Mutations at the interface of an antibody Fv with a bacterial cell division protein

The target is a bacterial cell division protein, or possibly one domain of it. The site combines helical surface rich in charged residues with several loops, one of them near the C-terminus. Changes in binding are judged from computed structures, so neither the contacts nor the outcomes are laboratory measurements.

Target sequence: MTTITIETVIDAPPELCFELALDVDAHAESAAFSGERVVEPGRLSGVLQLGDLLTFEGRHFGFRQRFTTRIIEVDRPRRFVDAMVRGTFKRLRHVHEFHPADTGTLMRDILELDGLLGFLLKRHMQWFIQTKQQHLKDIIERRAVRSG

Starting Fv: VH: QVQLTESGPGLVAPSQSLSITCTVSGFSLSDSTMHWVRQPPGKGLEWLVVIFKDGDTLYNSALKSRLSISKDNSKSQVFLKMNSLQTDDTAMYYCARRLSMAYWGQGTTLTVSS VL: DIELTQSPATLSVTPGDSVSLSCRASQSVRILFHWYQQKSHESPRLLIKYANQLQSGIPSRFSGSGSGTDFTLSINSVETEDFGMYFCQQSHFVPLTFGGGTKLEIK

Computed backbone of the complex, before any changes:
Amino acid sequence: MTTITIETVIDAPPELCFELALDVDAHAESAAFSGERVVEPGRLSGVLQLGDLLTFEGRHFGFRQRFTTRIIEVDRPRRFVDAMVRGTFKRLRHVHEFHPADTGTLMRDILELDGLLGFLLKRHMQWFIQTKQQHLKDIIERRAVRSG
Amino acid sequence: QVQLTESGPGLVAPSQSLSITCTVSGFSLSDSTMHWVRQPPGKGLEWLVVIFKDGDTLYNSALKSRLSISKDNSKSQVFLKMNSLQTDDTAMYYCARRLSMAYWGQGTTLTVSS
Amino acid sequence: DIELTQSPATLSVTPGDSVSLSCRASQSVRILFHWYQQKSHESPRLLIKYANQLQSGIPSRFSGSGSGTDFTLSINSVETEDFGMYFCQQSHFVPLTFGGGTKLEIK
């Protein structure tokens, strides 16, 4: 069992952070730096609900790869969990937590997966998730204030 | 300890320009949302502008043609410029930190008078 | 622009009284709504953020409630240091707007 934990401080209330963390367009935008995009099967837009699928496609080492996750738990606005149903890792579970904080919200991401990760691969995955969640933070903080 | 301090010219003639500075300490501007807010004597609060940590800005549309906000992360300073000043621009000018505006400076008074 | 209407305009009370201040938004601002105190010759001070979250360092006698368009600030057992102006503010729509204020004064 390998566990990766990332914490991100967001200047927005937990309800908004929770909603946008389940928003497919916000996910796609947060992952754009890596070249990943949302594809079928699953939702292509809107807000993910319990049981929904989300599929990402990206390039890794010159090959296209796809992985599909499913929302398996929802406790609005505090927590949701998704799990890989098809992809590179046999078992990957991603816990998303939203805690009130002086800054607004502490968003905690806990990735749990079976097997051993080499040091370099673990550091790469940690960097990737941290970078994606920093982009999501920026999206959320801008969406907290609406133009118009 | 978080601190915000505004500084400005105090007295300015009509039609001239305002430049005021908010100097901060106890946090990094590169990870913070900052606002300018003004309060005319004996009146309520009027929001002017926000600058986000990445430099994006949103302006009060009523004043947008006359306002400019910028910052220098390395100097821990936020700048407000306002052109074409009128007597009704007389107010206390505050900088504030975060969306909820958890931290305020003490303000700097601007008087626009001939 | 989102209009915030505060009531009452003035509230005269004796220390030890419990009071409620009201603010109504002209359209829903969800929970992107905050309360400030301003004493004479001082900067505003954040009391409640996101409708109901007590800001660090603010006494627990202050509380906030509401969502959407109707919001309430409550002070349980007013103390002499609580007298002054109270402003509501919304941060959901540009321009960010403040209410006209409620003056809390000694009877």

Binder residues carry the prefix H: for the heavy chain or L: for the light chain, and target residues have no prefix. Numbering is sequential along each chain and follows no antibody scheme. Each variant is made from the best design so far, called the parent, and is compared with it.

1. The first variant combines L:K49Q and L:Y50L. In the parent, the framework residue L:K49 lies against D102 and hydrogen bonds to its backbone, while L:Y50 in CDR-L2 rests on A12 and P13. Predicted affinity falls sharply, and the starting design remains the parent. The variant cannot be placed reliably on the target. Aromatic rings stack well against proline and lysine suits an acidic loop, so either loss could be responsible.

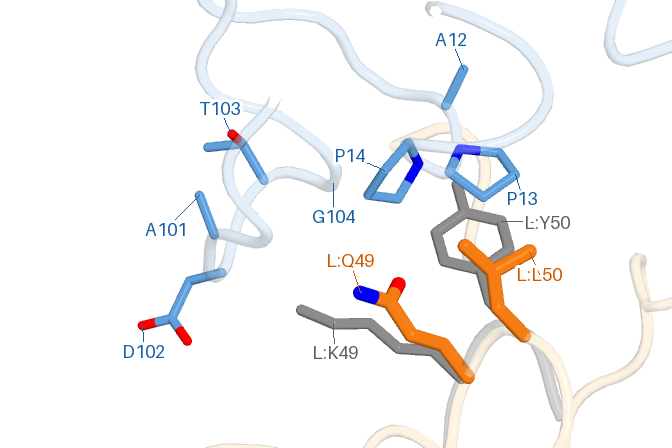
L:K49Q and L:Y50L are laid onto the parent's pose near A12, P13 and D102, with old side chains in gray, new ones in orange and target residues in blue. The close-ups each come from a single predicted structure, whose polar contacts are dashed; some don't hold up in repeat predictions, and the text doesn't count them.

2. L:R30L and L:L32M both alter CDR-L1, where L:R30 forms a salt bridge with E19 and L:L32 contacts P13. The variant ranks far worse and is set aside. No dependable binding geometry emerges, so the contacts cannot explain the result. A hydrophobic leucine may be poorly suited to the acidic surface around E19, but the two mutations are not separated here.

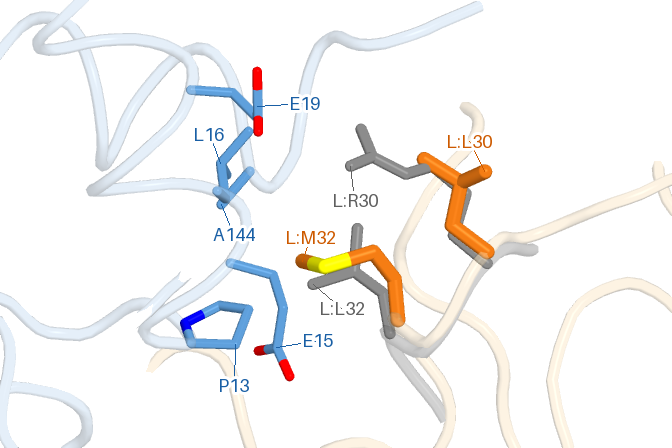
L:R30L and L:L32M are shown with P13, E15, L16 and E19.

3. L:Q53R replaces a CDR-L2 glutamine that only grazes P14, A101 and G104. Predicted affinity increases, and the variant becomes the parent. The arginine lies against P100 and hydrogen bonds to the backbone of A101 and G104. Its greater length and multiple donor groups probably let it reach carbonyl oxygens that glutamine cannot engage well.

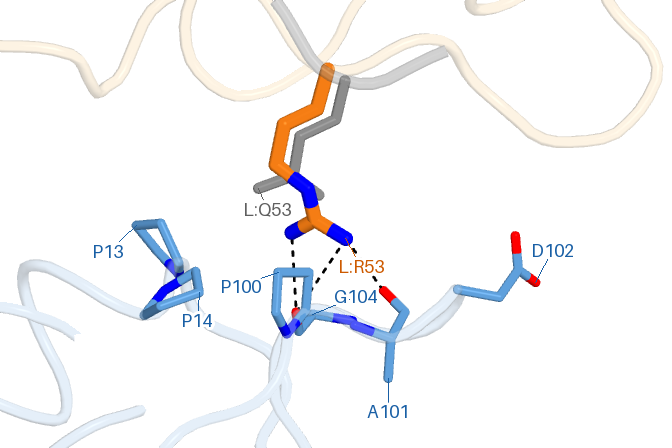
L:Q53R is shown beside P100, A101 and G104.

4. H:R98H in CDR-H3 is paired with L:S91W in CDR-L3. The arginine contacts D11 and T103, and the serine has only marginal contact with A144 and V145. A large decrease in predicted affinity follows, and neither mutation is kept. The modelled complex is too uncertain to yield contacts. Histidine may lack the reach and charge needed near D11, or tryptophan may be too large for the space around the serine.

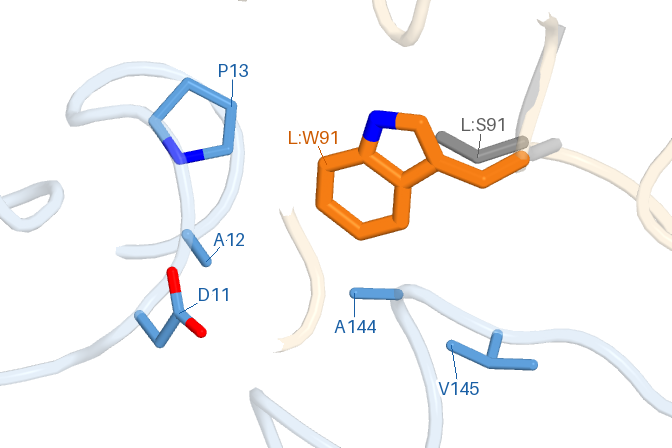
L:S91W is shown with P13, A144 and V145.

5. H:F52E and H:D56W change CDR-H2. H:F52 rests on R142 and V145, while H:D56 lies against R142 and forms a salt bridge with it. This pair ranks far worse, leaving the parent unchanged. The prediction settles on no reliable pose. Plausibly, glutamate removes nonpolar packing and brings a negative charge close to E141, although crowding by the tryptophan could also contribute.

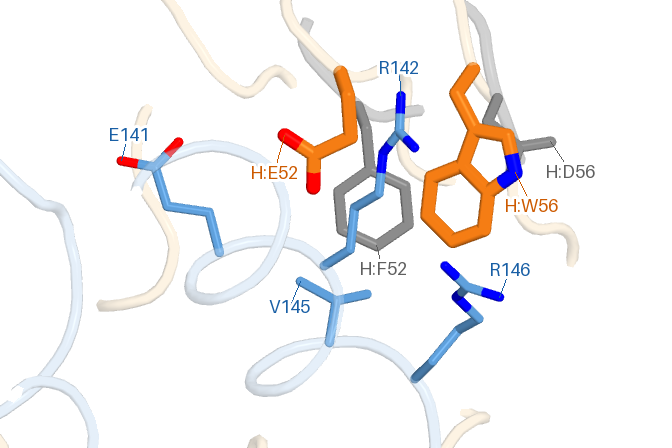
H:F52E and H:D56W are shown near E141, R142 and V145.

6. This variant carries H:T33I in CDR-H1 and H:K53R in CDR-H2. The threonine has no consistent target contact, and the lysine forms a salt bridge with D138 while lying near the like charge of K137. Predicted affinity rises, and both mutations are carried forward. H:I33 packs against D11 and E141. H:R53 keeps the salt bridge and now lies along K137 despite their shared charge, while H:D54 comes close to the similarly charged D138. The added packing probably outweighs these repulsions, though neither mutation can be credited alone.

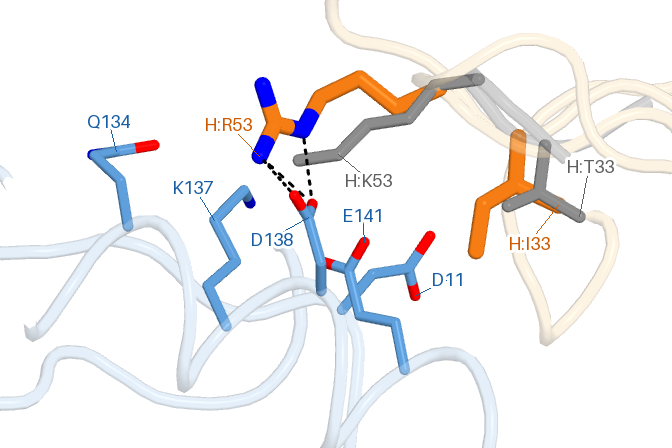
H:T33I and H:K53R are shown with D11, K137, D138 and E141.

7. L:S91N puts a somewhat larger polar residue in place of the serine that skims A144 and V145. Predicted affinity is essentially unchanged, so the serine stays. The asparagine hydrogen bonds to the A144 backbone, and H:L99 gains contact with A144. The new bond may only repay the cost of removing water from the amide.

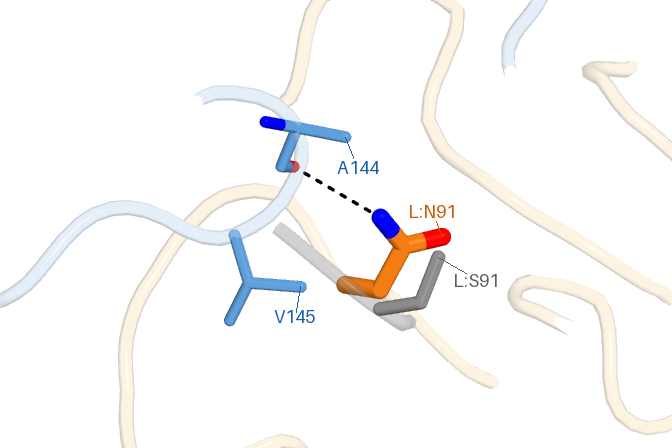
L:S91N is shown next to A144 and V145.

8. H:D56G is combined with L:L32M. The aspartate contacts R142 through packing and a salt bridge, and the leucine rests on P13. The variant ranks better and is adopted as the parent. H:G56 makes no consistent contact, and H:F52 loses its contact with V145, but L:M32 touches both P13 and A144. The flexible methionine may help by spanning two parts of the site, and the aspartate may be dispensable because H:D54 also pairs with R142. Their contributions are not isolated, but the result suggests that variant 2 suffers from L:R30L or from that particular combination.

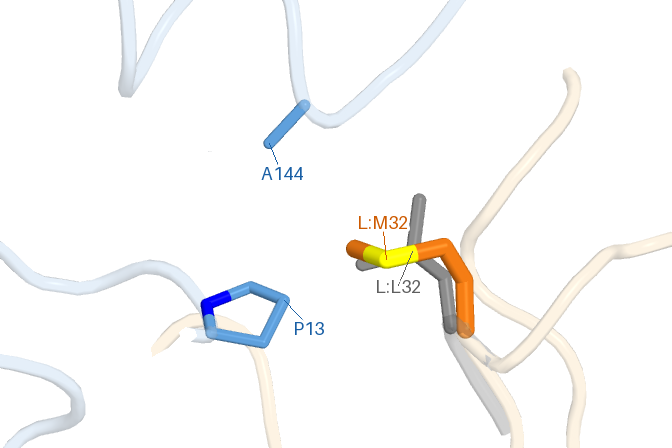
L:L32M is shown with P13 and A144.

9. H:R53E and H:L58F both fall in CDR-H2. In the current parent, H:R53 hydrogen bonds to the side chain and backbone of Q134, lies along K137 and forms a salt bridge with D138, while H:L58 contacts V145. Predicted affinity decreases, and the parent is retained. H:E53 pairs with K137 but sits near the like charges of D138 and E141, and a salt bridge between H:D31 and K137 is lost. H:F58 touches R142, V145 and S147. The charge reversal probably costs more than this broader packing can return.

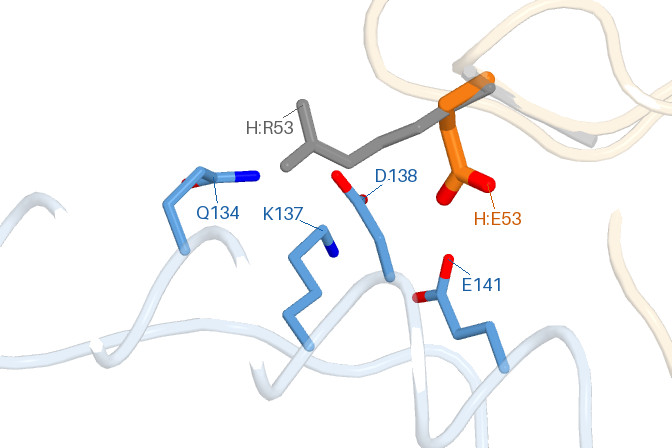
H:R53E is shown with Q134, K137, D138 and E141.

10. H:L99K in CDR-H3 accompanies L:I31H in CDR-L1. The leucine hydrogen bonds to D11 through its backbone, and the isoleucine packs against P13 and E15. The variant ranks far worse and is not kept. H:K99 preserves the backbone bond and adds hydrogen bonds to the backbone of E141 and R143, whereas L:H31 has no stable contact. Some contacts appear elsewhere, including a salt bridge from H:R53 to E141, but the H:D31 bridge to K137, the H:I33 contact with D11 and the H:R53 bond to the Q134 backbone disappear. Lost packing on P13 and partial burial of the lysine's charge are both possible causes.

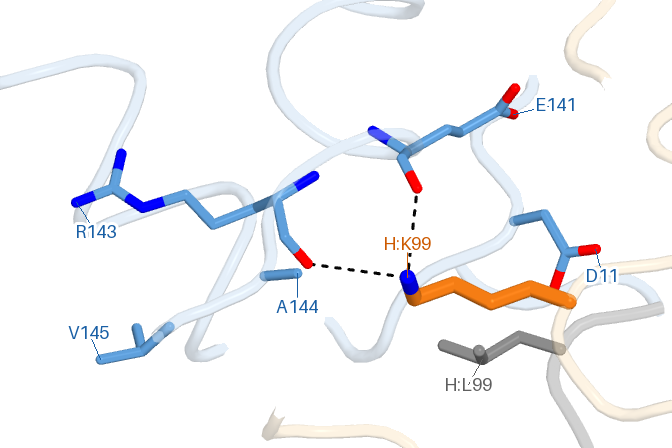
H:L99K is shown among D11, E141, R143 and A144.

11. H:L99W is made together with L:K49R. The parent's leucine has its backbone bond to D11, and its lysine engages D102 by a salt bridge and a hydrogen bond to the backbone. Predicted affinity falls steeply, so both original residues stay. H:W99 keeps the D11 bond, packs against D11, A144 and V145, and hydrogen bonds to the E141 backbone. L:R49 keeps the salt bridge and bonds to the A101 backbone. Despite further gains elsewhere, H:I33 loses both D11 and E141, and H:D31 loses K137. The bulky indole may push CDR-H1 away from the target, though an effect of L:K49R cannot be excluded.

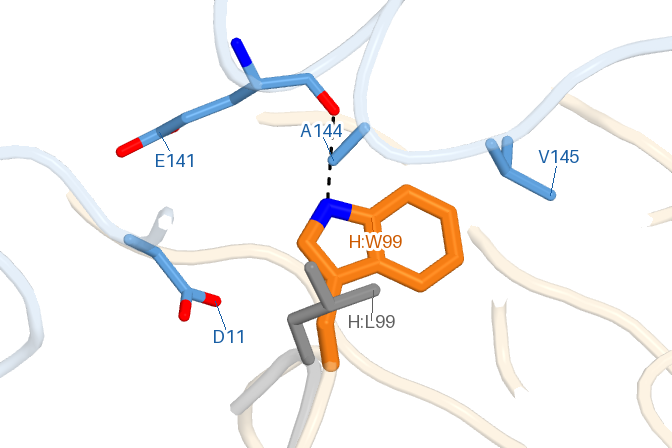
H:L99W is shown with D11, E141, A144 and V145.

12. H:R53H changes only the arginine that engages Q134, K137 and D138. The variant ranks worse, and arginine is retained. Histidine hydrogen bonds to D138 and E141 and lies against D138, but the Q134 bonds and the D138 salt bridge are gone, as is the bridge from H:D31 to K137. A shorter, mostly neutral side chain apparently cannot replace arginine's reach and charge.

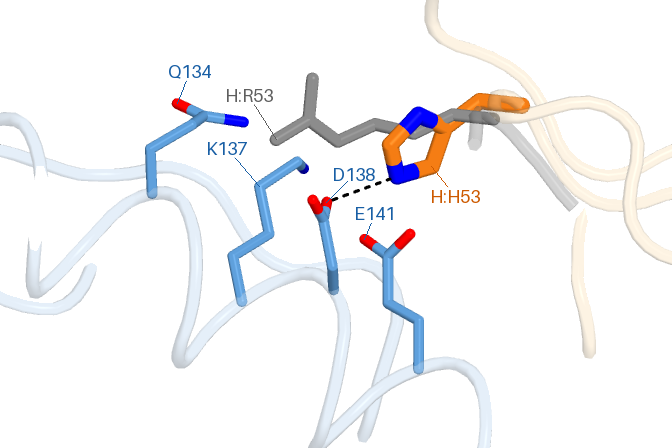
H:R53H is shown near Q134, K137, D138 and E141.

13. L:R30G removes the CDR-L1 side chain that forms a salt bridge with E19. The variant ranks about level with the parent, which is kept. Glycine makes no lasting contact, while H:F52 regains V145. The salt bridge seems to add little, perhaps because it is exposed to water, so its loss alone is unlikely to explain variant 2.

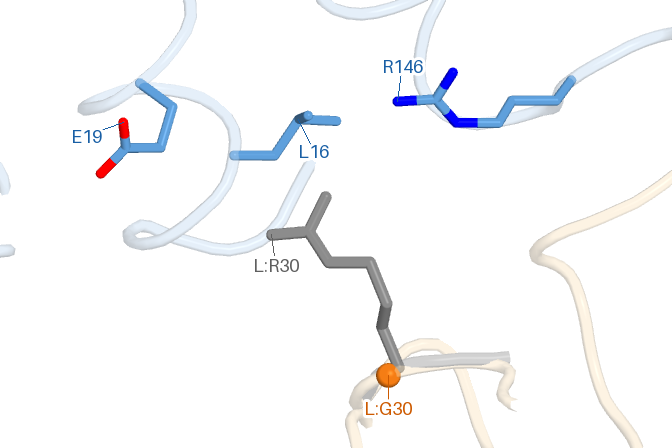
L:R30G is shown with L16, E19 and R146.

14. H:R53E is paired here with L:F93A in CDR-L3. The arginine contacts Q134, K137 and D138, and the phenylalanine rests against R146. Predicted affinity decreases, and the variant is not adopted. H:E53 again pairs with K137 and lies near the like charge of E141, while L:A93 only brushes V145 and R146. The salt bridges from H:D31 to K137 and from L:R30 to E19 are lost. Removing the aromatic ring may contribute, but all three variants that replace H:R53 rank worse, which points to a shared cause.

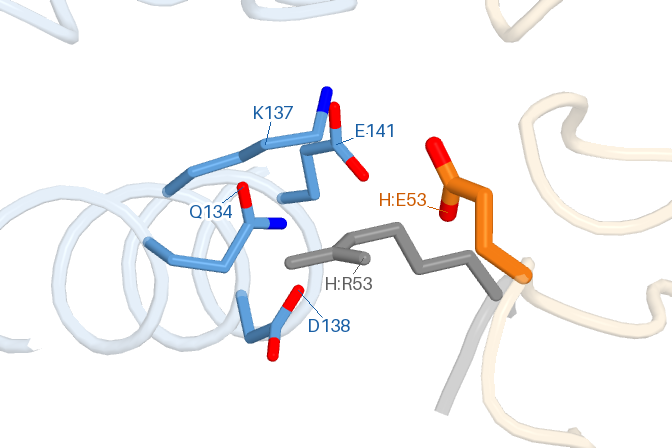
H:R53E is shown beside Q134, K137, D138 and E141.

The best design overall is variant 8, which carries H:T33I, H:K53R, H:D56G, L:L32M and L:Q53R. It ranks far better than the starting Fv, and its interface is predicted with confidence.

Final Fv: VH: QVQLTESGPGLVAPSQSLSITCTVSGFSLSDSIMHWVRQPPGKGLEWLVVIFRDGGTLYNSALKSRLSISKDNSKSQVFLKMNSLQTDDTAMYYCARRLSMAYWGQGTTLTVSS VL: DIELTQSPATLSVTPGDSVSLSCRASQSVRIMFHWYQQKSHESPRLLIKYANRLQSGIPSRFSGSGSGTDFTLSINSVETEDFGMYFCQQSHFVPLTFGGGTKLEIK

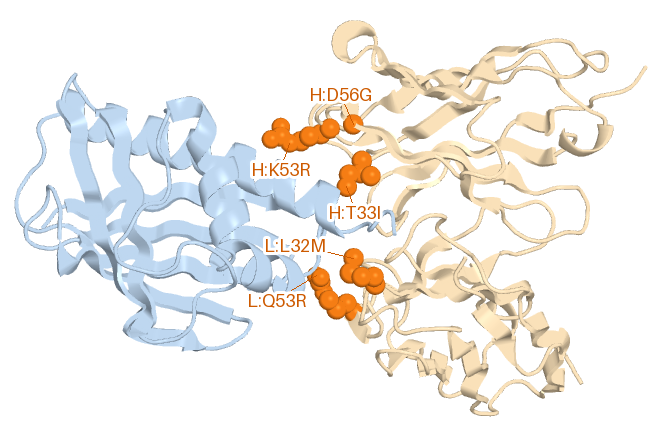
The whole final complex is shown with the target in pale blue, the binder in pale orange and the side chains that differ from the start as orange spheres.

Against the helix running from Q134 to R142, the predictions favor a long, positive side chain at H:R53 over histidine or glutamate. Around it, H:D31 and H:D54 pair with K137 and R142, while H:I33 and H:F52 supply nonpolar packing. The segment from P100 to G104 is met by basic hydrogen bond donors: L:R53, whose predicted benefit is shown by a single mutation, together with L:K49 and H:R98. P13 is covered by the hydrophobic side chains of L:I31, L:M32 and L:Y50. Backbone hydrogen bonds from L:H92 and L:V94 to R146, and from H:L99 to D11, complete the modelled interface.

The predictions tolerate glycine in place of L:R30 or H:D56, and asparagine in place of L:S91. They disfavor variants with glutamate at H:F52, lysine or tryptophan at H:L99, tryptophan at L:S91 or H:D56, leucine at L:R30 or L:Y50, or histidine at H:R98 or L:I31, although each of these is seen only alongside a second mutation. Overall, they favor modest extensions that reach nearby target surface while preserving the contacts already in place.